Mutations in a nanobody designed against an ArsR/SmtB family transcription factor

Target, an ArsR/SmtB family transcription factor from Polynucleobacter: MPKSAVLEVENTITDELVEEIAAVLKALSTPLRLRMVCELCTQPRTVSELIQIVGVRQTLVSQQLATLRELGIIDKRRDGTKMIYRIADENAIKIVSSLCEIYKN

Starting nanobody (the binder, numbered sequentially along its chain): QVQLVESGGGLVQPGGSLRLSCAASGFTFTIPAMGWYRQAPGKQRELVARFILGVFTDYADSVKGRFTISGDNAKNTVYLQMNSLKPEDTAVYYCNAYVFPRSWSGDDWNYWGQGTQVTVSS

Predicted structure:
């Protein structure tokens, strides 16, 4: 068994932090949600714009937007008759940027 | 107090080069994308190039291979190297920053510079 001196390192990582990080990673874990988050990192977008970008049915896009909003990754605002979506979690931007840098070829 | 300051525009002969710079200041938040748009008289403003998430570049087809965008994330600055300039590149070039929004105040997601004139004439 490893020495107990490692306990102080383990105590610096709280259950709350682990759960927070895991929730963000889960939110980004499907190709569709990740693509949508990347597109929202570059500008706010309407549902119609997202549908055209990702090329899937409106109901699926709406479901993913609801999931991302429930998790606090994005939020929305009505602008006349349209709903505009944007990134609401700056850490999501940092995570996506880091992943892009790691996997860029 | 948030500002985008462009420089480097001017008059140049066809085939010539110019380098545009844009420095962002007064931002206390993340800037995921910075780039350049242009507007010729009587035309709509169009994308020229964007530097995205600190690593990606995106170009209009009309400038690919001639223009290069680059950035210095530590200085919140982007550069546009414009080579092999053509008369059709004549326009006012605007720096743009898309920022992490601090509020839903409508228009505070996109910041624009004042613009710098680029004129390519024989």
């Amino acid at each position: 068994m490893p020495k107990s001196a490692v306990l102080e390192v383990e105590n610096t990582i709280t259950d709350e932090l682990v759960e927070e990080i895991a929730a963000v990673l889960k939110a980004l874990s499907t190709p569709l949600r990740l693509r949508m988050v990347c597109e929202l990192c570059t500008q706010p977008r309407t549902v119609s714009e997202l549908i055209q970008i990702v090329g899937v049915r409106q109901t699926l896009v709406s479901q993913q937007l609801a999931t991302l909003r429930e998790l606090g990754i994005i939020d929305k605002r009505r602008d006349g008759t349209k709903m505009i979506y944007r990134i609401a979690d700056e850490n999501a931007i940092k995570i996506v940027s880091s992943l892009c840098e790691i996997y860029k070829n | 107090q948030v500002q985008l300051v462009e420089s480097g525009g001017g008059l140049v002969q066809p085939g010539g080069s110019l380098r545009l710079s844009c420095a962002a200041s007064g931002f206390t938040f993340t800037i995921p994308a910075m780039g350049w748009y242009r507007q010729a008289p009587g035309k709509q403003r169009e994308l020229v190039a964007r530097f995205i998430l600190g690593v990606f570049t995106d170009y209009a087809d009309s400038v690919k291979g001639r223009f290069t965008i680059s950035g210095d994330n530590a200085k919140n600055t982007v550069y546009l190297q414009m080579n092999s300039l053509k008369p059709e590149d004549t326009a006012v070039y605007y720096c743009n920053a898309y920022v992490f929004p601090r509020s839903w105040s409508g228009d505070d997601w996109n910041y624009w510079g004042q613009g710098t004139q680029v004129t390519v004439s024989s």

All structures, and all judgements of whether binding rises, falls or holds, are computed rather than measured.

(1) Relative to the starting design, Gly106Arg in CDR3 makes the predicted interaction neither stronger nor weaker. The starting binder cannot be placed reliably on the target, whereas the mutant's arginine forms a salt bridge with target Asp79. This charge pair brings no clear advantage, and the mutation is not kept.

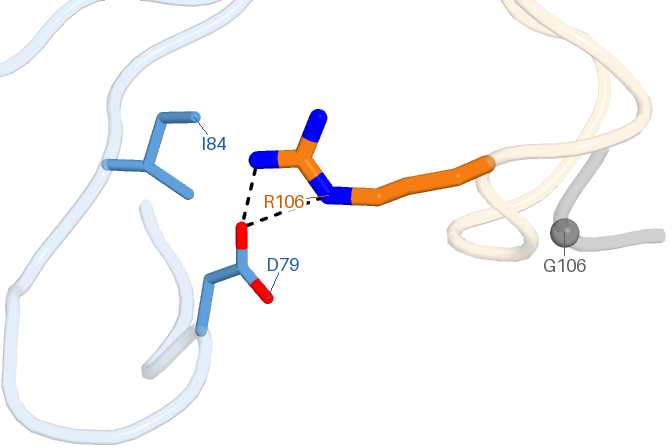
Gly106Arg near target Asp79 and Ile84, with the old binder overlaid on the new pose (old side chain gray, new one orange, target residues blue). These views use one predicted model apiece and draw its polar contacts as dashes; only those that persist from model to model count as bonds in the text.

(2) The CDR3 mutant Tyr98Arg looks like a worse binder in the predictions than the starting design, which remains the best so far. Neither has a well-defined position on the target, so contacts cannot explain the cost of replacing the ring with a flexible, charged side chain.

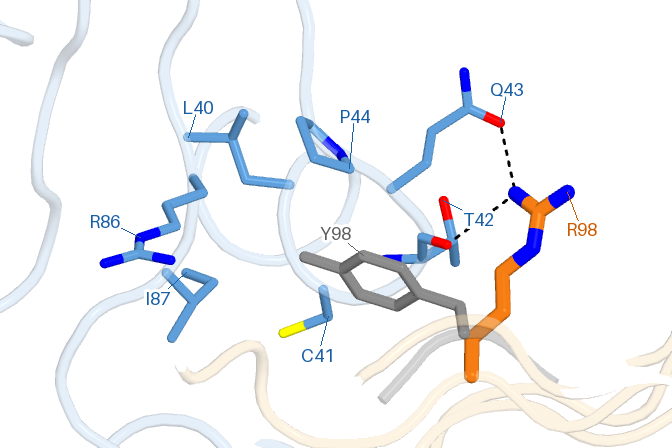
Tyr98Arg with target residues Leu40 to Pro44, Arg86 and Ile87.

(3) The CDR2 mutation Ile52Phe is predicted to strengthen binding. The previously uncertain complex now has a defined arrangement, with the phenylalanine against Thr42 in a target helix. A broad, flat ring may cover this small residue better than branched isoleucine does. This mutant becomes the best design so far.

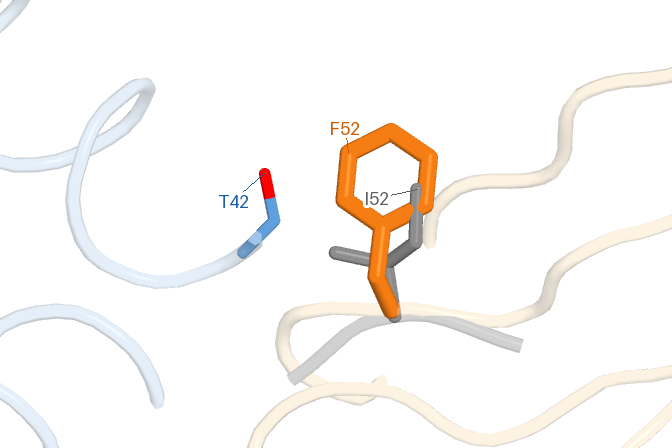
Ile52Phe with target Thr42.

(4) The combined effect of Phe52Leu in CDR2 and Tyr98Arg and Phe100Leu in CDR3 on predicted binding is strongly negative. Before mutation, binder Phe52 touches target Thr42, Tyr98 covers target Cys41 to Pro44, and Phe100 lies along target Ile87 to Glu90 and Ile93. Without the three rings, the binder has no reliable placement. Lost aromatic packing is a plausible cause, though it cannot be assigned to one position. The mutant is discarded.

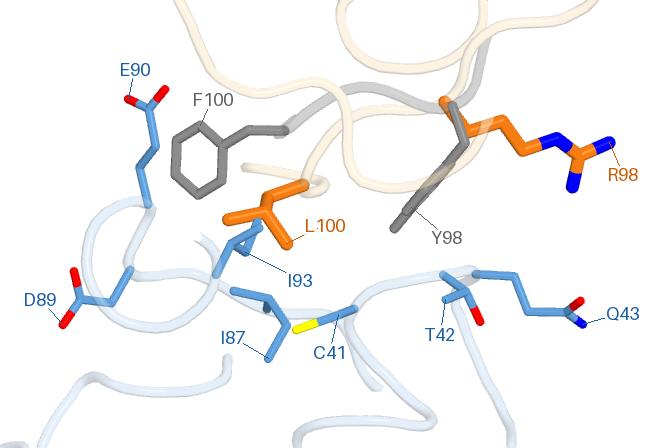
Phe100Leu and Tyr98Arg, overlaid on the earlier design's pose, with target Cys41, Thr42, Gln43, Ile87, Asp89, Glu90 and Ile93.

(5) Relative to the best design so far, Pro101Val in CDR3 makes the predicted interaction much stronger. Proline merely rests against Arg86 in a target strand, while valine forms a backbone hydrogen bond to it, perhaps because it has the amide hydrogen that proline lacks. Binder Arg50 also reaches target Thr42, and binder Leu53 gains packing and a backbone hydrogen bond with target Ser97. These gains appear to outweigh the loss of binder Phe100's contact with target Ile87 and binder Ser103's backbone bond to Arg86. Val101 is carried forward.

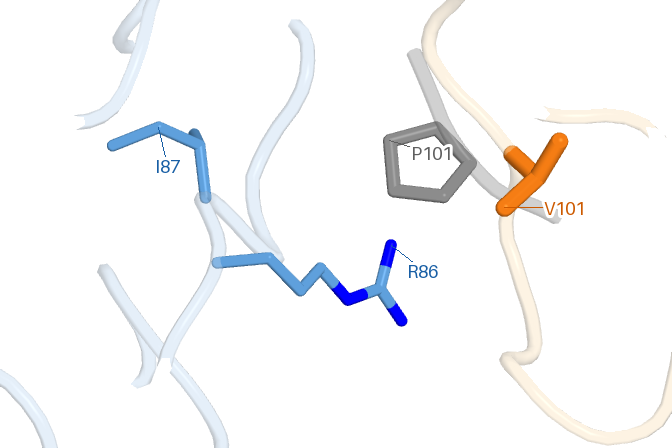
Pro101Val with target Arg86 and Ile87.

(6) The CDR3 mutant Phe100Tyr is predicted to be a worse binder than the best design so far. The ring still meets target Ala88, Glu90 and Ile93, but no longer Asp89. Binder Phe56 gains contact with target Lys104, while binder Leu53 loses its backbone bond to target Ser97. The added hydroxyl may fit poorly on this partly nonpolar patch and shift the binder. Phe100 stays.

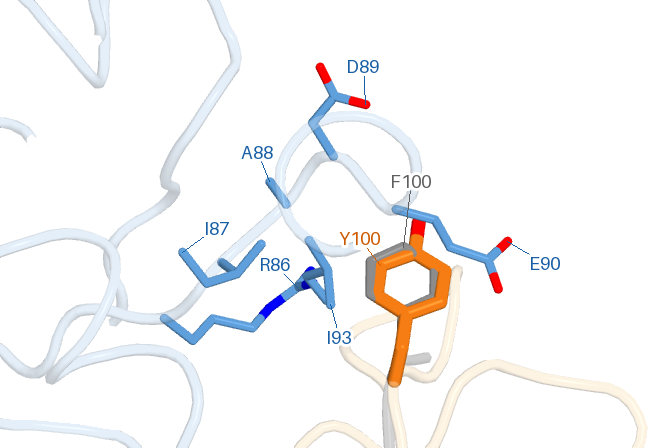
Phe100Tyr with target residues Arg86 to Glu90 and Ile93.

(7) Together, Phe29Tyr in CDR1, Leu53Val in CDR2 and Val101Leu in CDR3 are predicted to weaken binding greatly. Binder Leu53 contacts target Cys38, Cys41, Val96 and Ser97, with a backbone bond to the last, but the shorter valine reaches only Cys100. Tyr29 just grazes target Glu90, where phenylalanine made fuller contact, and binder Arg50 leaves target Thr42. Leu101 retains the backbone bond to target Arg86. Position 53 is the likeliest culprit, although the mutations are not separated, and none is kept.

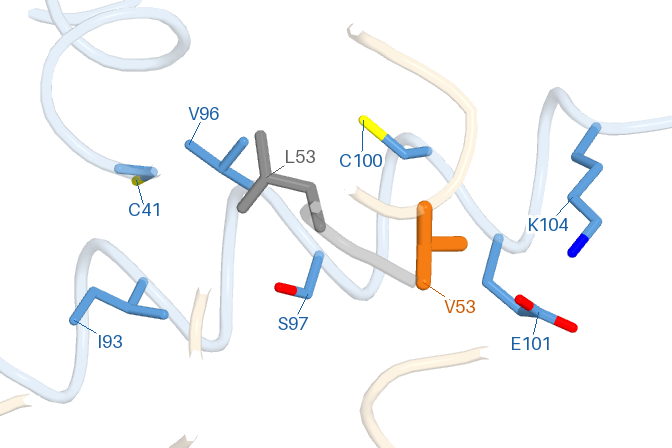
Leu53Val with target Cys41, Ile93, Val96, Ser97, Cys100, Glu101 and Lys104.

(8) The joint effect of Arg50Thr in CDR2 and Arg102Gln and Trp104Asn in CDR3 on computed binding is strongly negative. Binder Trp104 spans target Pro44, Lys76, Arg77 and Ile84 to Arg86, with a backbone bond to Arg77, whereas the small asparagine holds no lasting contact. Thr50 gives up arginine's contacts with target Thr42 and Gln43, and Gln102 loses the backbone bond to target Arg86. The bond between binder Leu53 and target Ser97 also goes. Binder Trp109 moves onto target Arg77, Ile84 and Arg86, apparently without compensating. All three mutations are dropped.

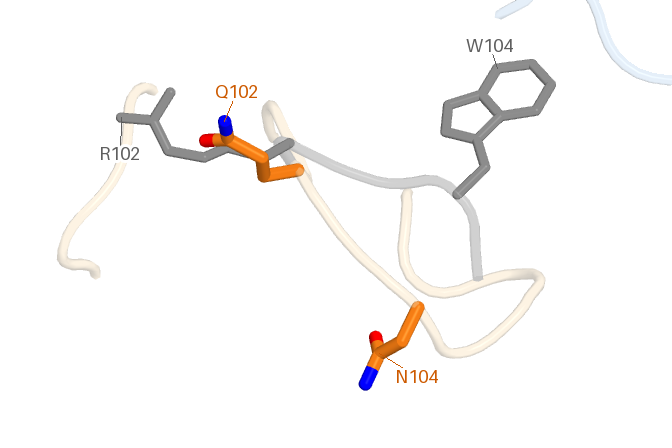
Trp104Asn and Arg102Gln, with the old binder overlaid on the new pose and no target residue near enough to draw.

(9) Relative to the best design so far, Val55Tyr in CDR2 with Tyr98Trp and Trp104Arg in CDR3 makes the predicted interaction much weaker. Binder Val55 had met target Cys100, Glu101 and Lys104, while Tyr98 and Trp104 had covered the surfaces on either side of target Pro44. The mutant can no longer be positioned with confidence and is discarded. Larger rings may crowd the interface, and Arg104 may be repelled by target Lys76, Arg77 and Arg86, but neither explanation is isolated.

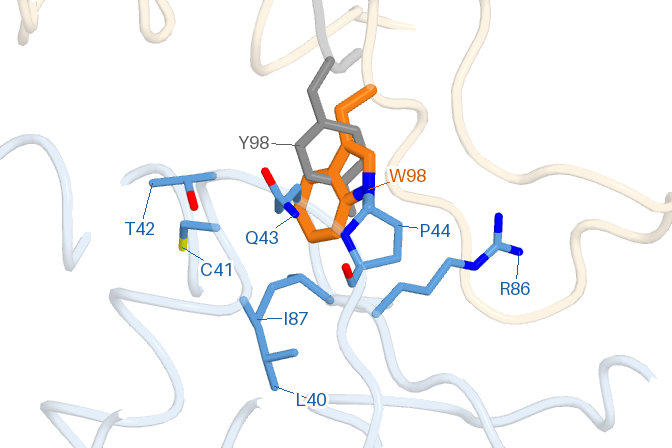
Tyr98Trp with target residues Leu40 to Pro44, Arg86 and Ile87.

(10) The CDR1 mutant Thr30Ile looks, by prediction, neither better nor worse than the best design so far. Threonine makes side-chain and backbone hydrogen bonds to target Glu90. Isoleucine trades these for wider packing along the target helix, at Glu90, Ile93 and Lys94. Binder Trp104 meanwhile gains a hydrogen bond to target Asp75 and leaves Tyr85. The exchanges seem to cancel, and Thr30 is retained.

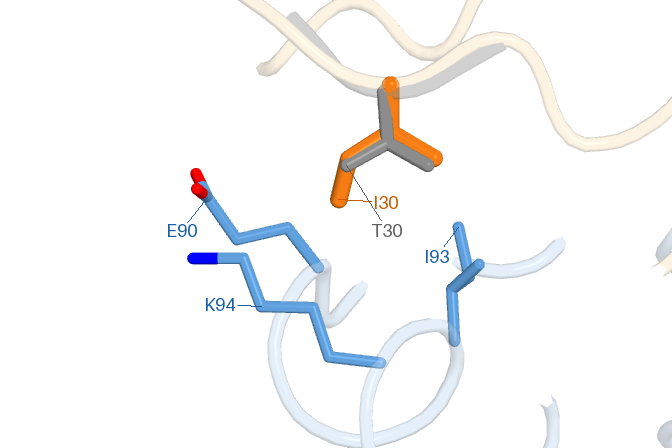
Thr30Ile with target Glu90, Ile93 and Lys94.

(11) Together, Phe29Gln in CDR1, Phe56Leu in CDR2 and Trp109Tyr in CDR3 are predicted to strengthen binding. Leu56 keeps phenylalanine's contact with target Cys100 and adds Lys104, Tyr109 touches target Pro44 as tryptophan did, and Gln29 gives up contact with target Glu90. Binder Thr30 loses its backbone bond to Glu90, and binder Trp104 exchanges contact with target Tyr85 for a hydrogen bond to Asp75. Smaller side chains may let the loops settle better, but no single mutation can be credited from this comparison. All three are carried forward.

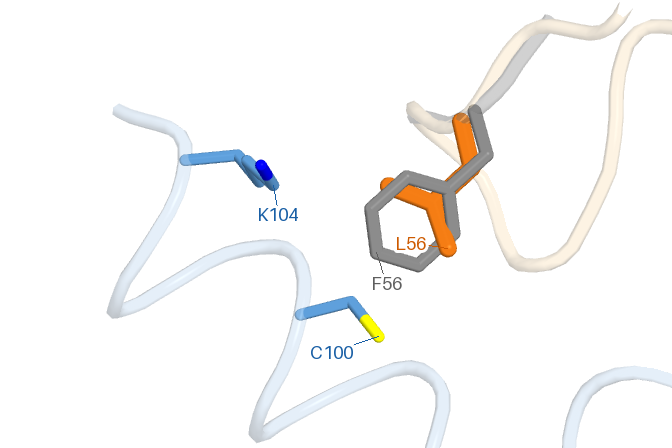
Phe56Leu with target Cys100 and Lys104.

(12) The effect of Tyr98Glu in CDR3 on predicted binding is strongly negative. Tyrosine covers target Cys41 to Pro44, where a helix runs into a loop. Glutamate touches and hydrogen-bonds to Thr42 alone, and the binder adopts a different pose. Since arginine also fares worse here, the site probably favors a broad, uncharged ring over either charge. Tyr98 stays.

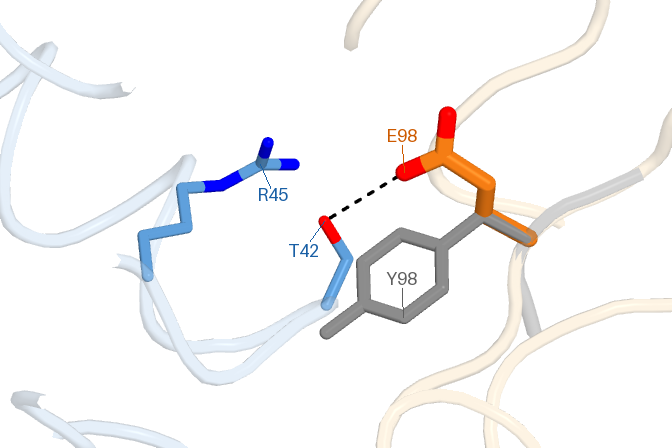
Tyr98Glu with target Thr42 and Arg45, the old binder overlaid on the new pose.

(13) Relative to the best design so far, Leu53Tyr in CDR2 makes the modelled interaction much weaker. Leucine nestles among target Cys38, Cys41, Val96 and Ser97, but tyrosine touches only Ser97 and loses the backbone bond to it. Its neighbors rearrange: binder Phe52 moves onto target Cys41 and Val96, Leu56 leaves target Cys100 and Lys104 for Cys38, and Val55 leaves target Glu101. This largely nonpolar site seems matched to leucine, with tyrosine too bulky and valine possibly too short. Leu53 is retained.

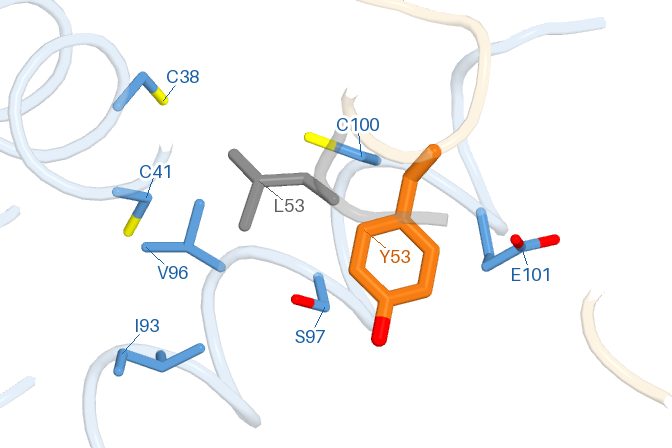
Leu53Tyr with target Cys38, Cys41, Ile93, Val96, Ser97, Cys100 and Glu101.

(14) The CDR2 mutant Gly54Asp is expected to bind about as well as the best design so far. Glycine only brushes target Ser97 and Glu101. Aspartate makes fuller contact with Glu101 but brings two negative charges close together, so repulsion may offset the added packing. The mutation is not adopted.

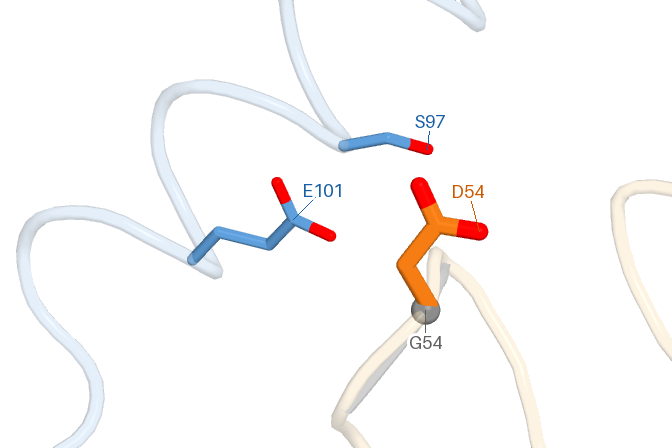
Gly54Asp with target Ser97 and Glu101.

(15) The CDR2 mutation Arg50Tyr is predicted to weaken binding. Tyrosine preserves both the contact with target Thr42 and the hydrogen bond to Gln43, and it removes a positive charge from beside target Arg45. These contacts do not account for the decline. Arg50 stays.

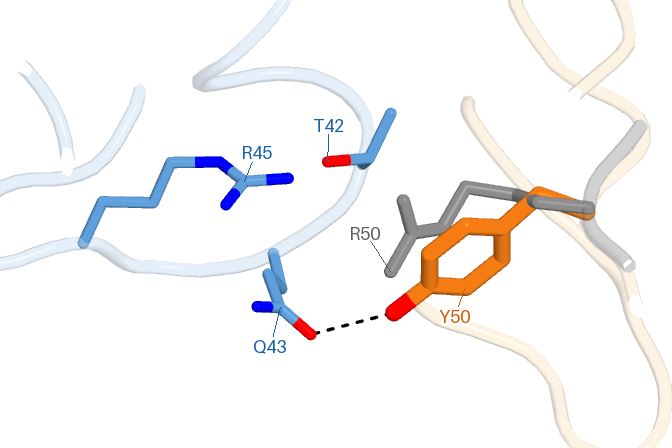
Arg50Tyr with target Thr42, Gln43 and Arg45.

(16) The effect of Val55Ala in CDR2 on predicted binding is positive. Alanine touches the same target residues as valine: Cys100, Glu101 and Lys104. Asn73 in the binder's framework gains a hydrogen bond to target Glu101, while binder Leu56 loses contact with Lys104. The smaller side chain may let the binder sit closer to the end of this target helix. This mutant becomes the best design so far.

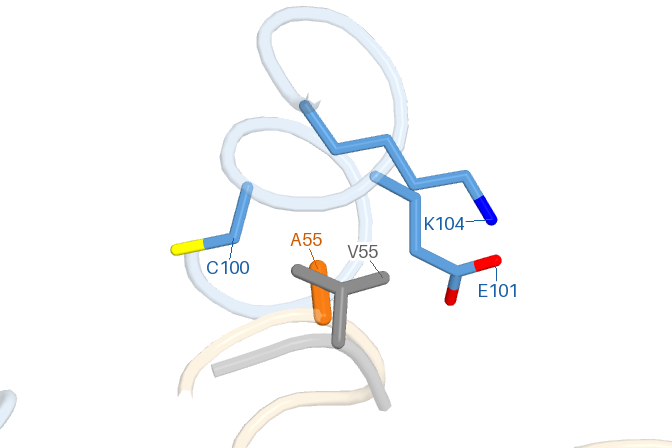
Val55Ala with target Cys100, Glu101 and Lys104.

(17) Relative to the best design so far, the CDR2 reversion Leu56Phe makes the predicted interaction weaker. Both side chains contact target Cys100, and binder Thr30 even regains its backbone bond to target Glu90, so the contacts leave the result unexplained. It does suggest that Leu56, which is kept, contributed to the gain in mutant 11.

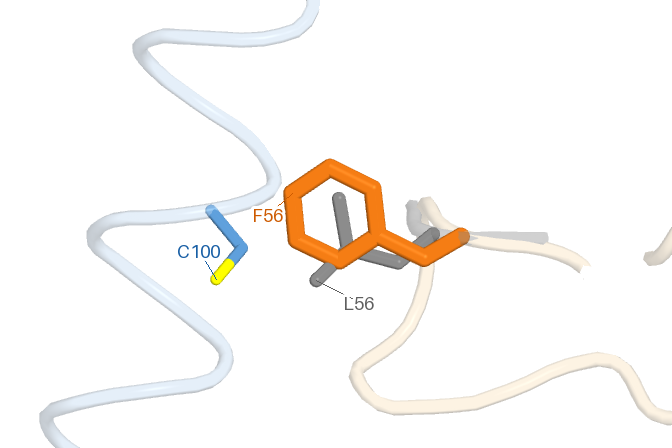
Leu56Phe with target Cys100.

(18) The CDR2 mutant Ala55Tyr looks like a much worse binder in the predictions than the best design so far. Tyrosine still touches target Cys100 and Lys104 but not Glu101. Binder Asn73 loses its hydrogen bond to Glu101, and binder Leu53 loses contact with Cys100. The ring probably props the binder away from the helix, consistent with alanine outperforming valine. Ala55 is retained.

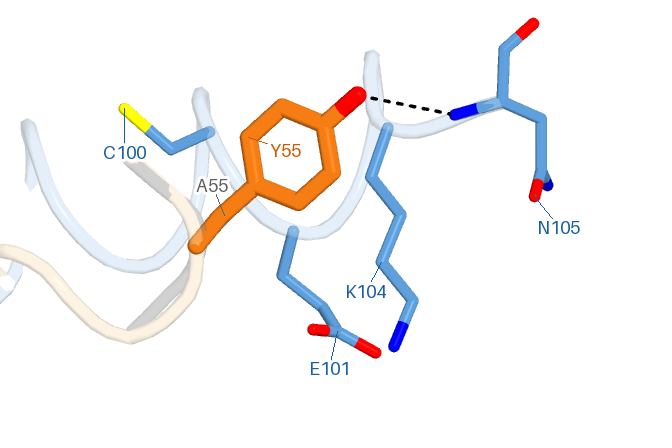
Ala55Tyr with target Cys100, Glu101, Lys104 and Asn105.

(19) The CDR3 mutation Arg102Tyr leaves predicted binding essentially unchanged. The backbone bond to target Arg86 persists, and a hydrogen bond replaces the salt bridge to target Glu90. A positive charge therefore seems dispensable if the side chain can still bond to Glu90. Arg102 stays.

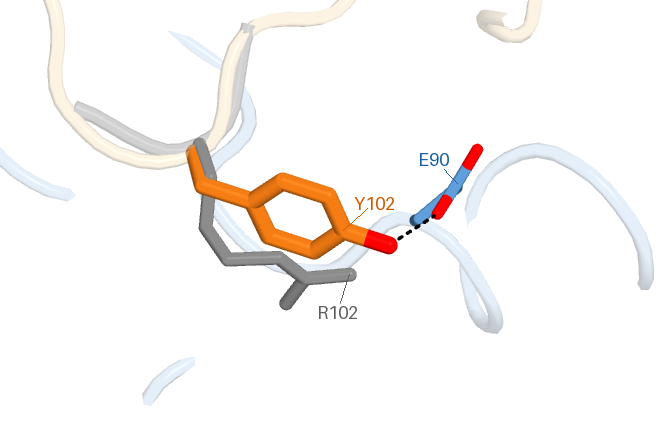
Arg102Tyr with target Glu90.

The best design overall is mutant 16, which carries Phe29Gln, Ile52Phe, Val55Ala, Phe56Leu, Pro101Val and Trp109Tyr. It has a confidently modelled interface and is predicted to bind far better than the starting design.

Final sequence: QVQLVESGGGLVQPGGSLRLSCAASGFTQTIPAMGWYRQAPGKQRELVARFFLGALTDYADSVKGRFTISGDNAKNTVYLQMNSLKPEDTAVYYCNAYVFVRSWSGDDYNYWGQGTQVTVSS

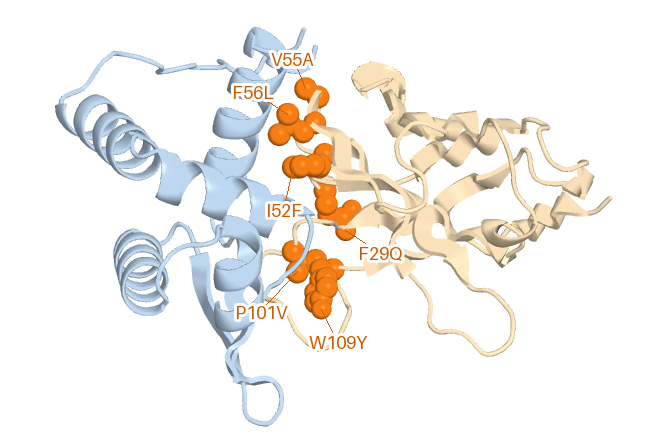
The whole final complex, with the target pale blue, the binder pale orange and side chains that differ from the start as orange spheres.

Along the target's helices, the predictions favor closely fitting nonpolar side chains in CDR2. These are leucine at binder position 53, among target Cys38, Cys41, Val96, Ser97 and Cys100; phenylalanine at 52, against target Thr42; alanine at 55, beside target Glu101; and leucine at 56, against target Cys100. Binder Arg50, which bonds to target Gln43, is preferred to tyrosine despite the nearby target Arg45.

In CDR3, they favor aromatic cover from Tyr98 over target Cys41 to Pro44 and from Phe100 over target Ala88 to Glu90 and Ile93. Binder Trp104 covers target Pro44 and the strands, although it was only replaced alongside other mutations. Binder positions 101 and 102 make backbone hydrogen bonds to target Arg86, with valine much preferred to proline at 101. Binder positions 30, 54 and 102 tolerate the single substitutions tried.

The predictions argue against tyrosine at binder positions 53, 55 and 100, phenylalanine at 56, either charge at 98, and removing several interface rings at once.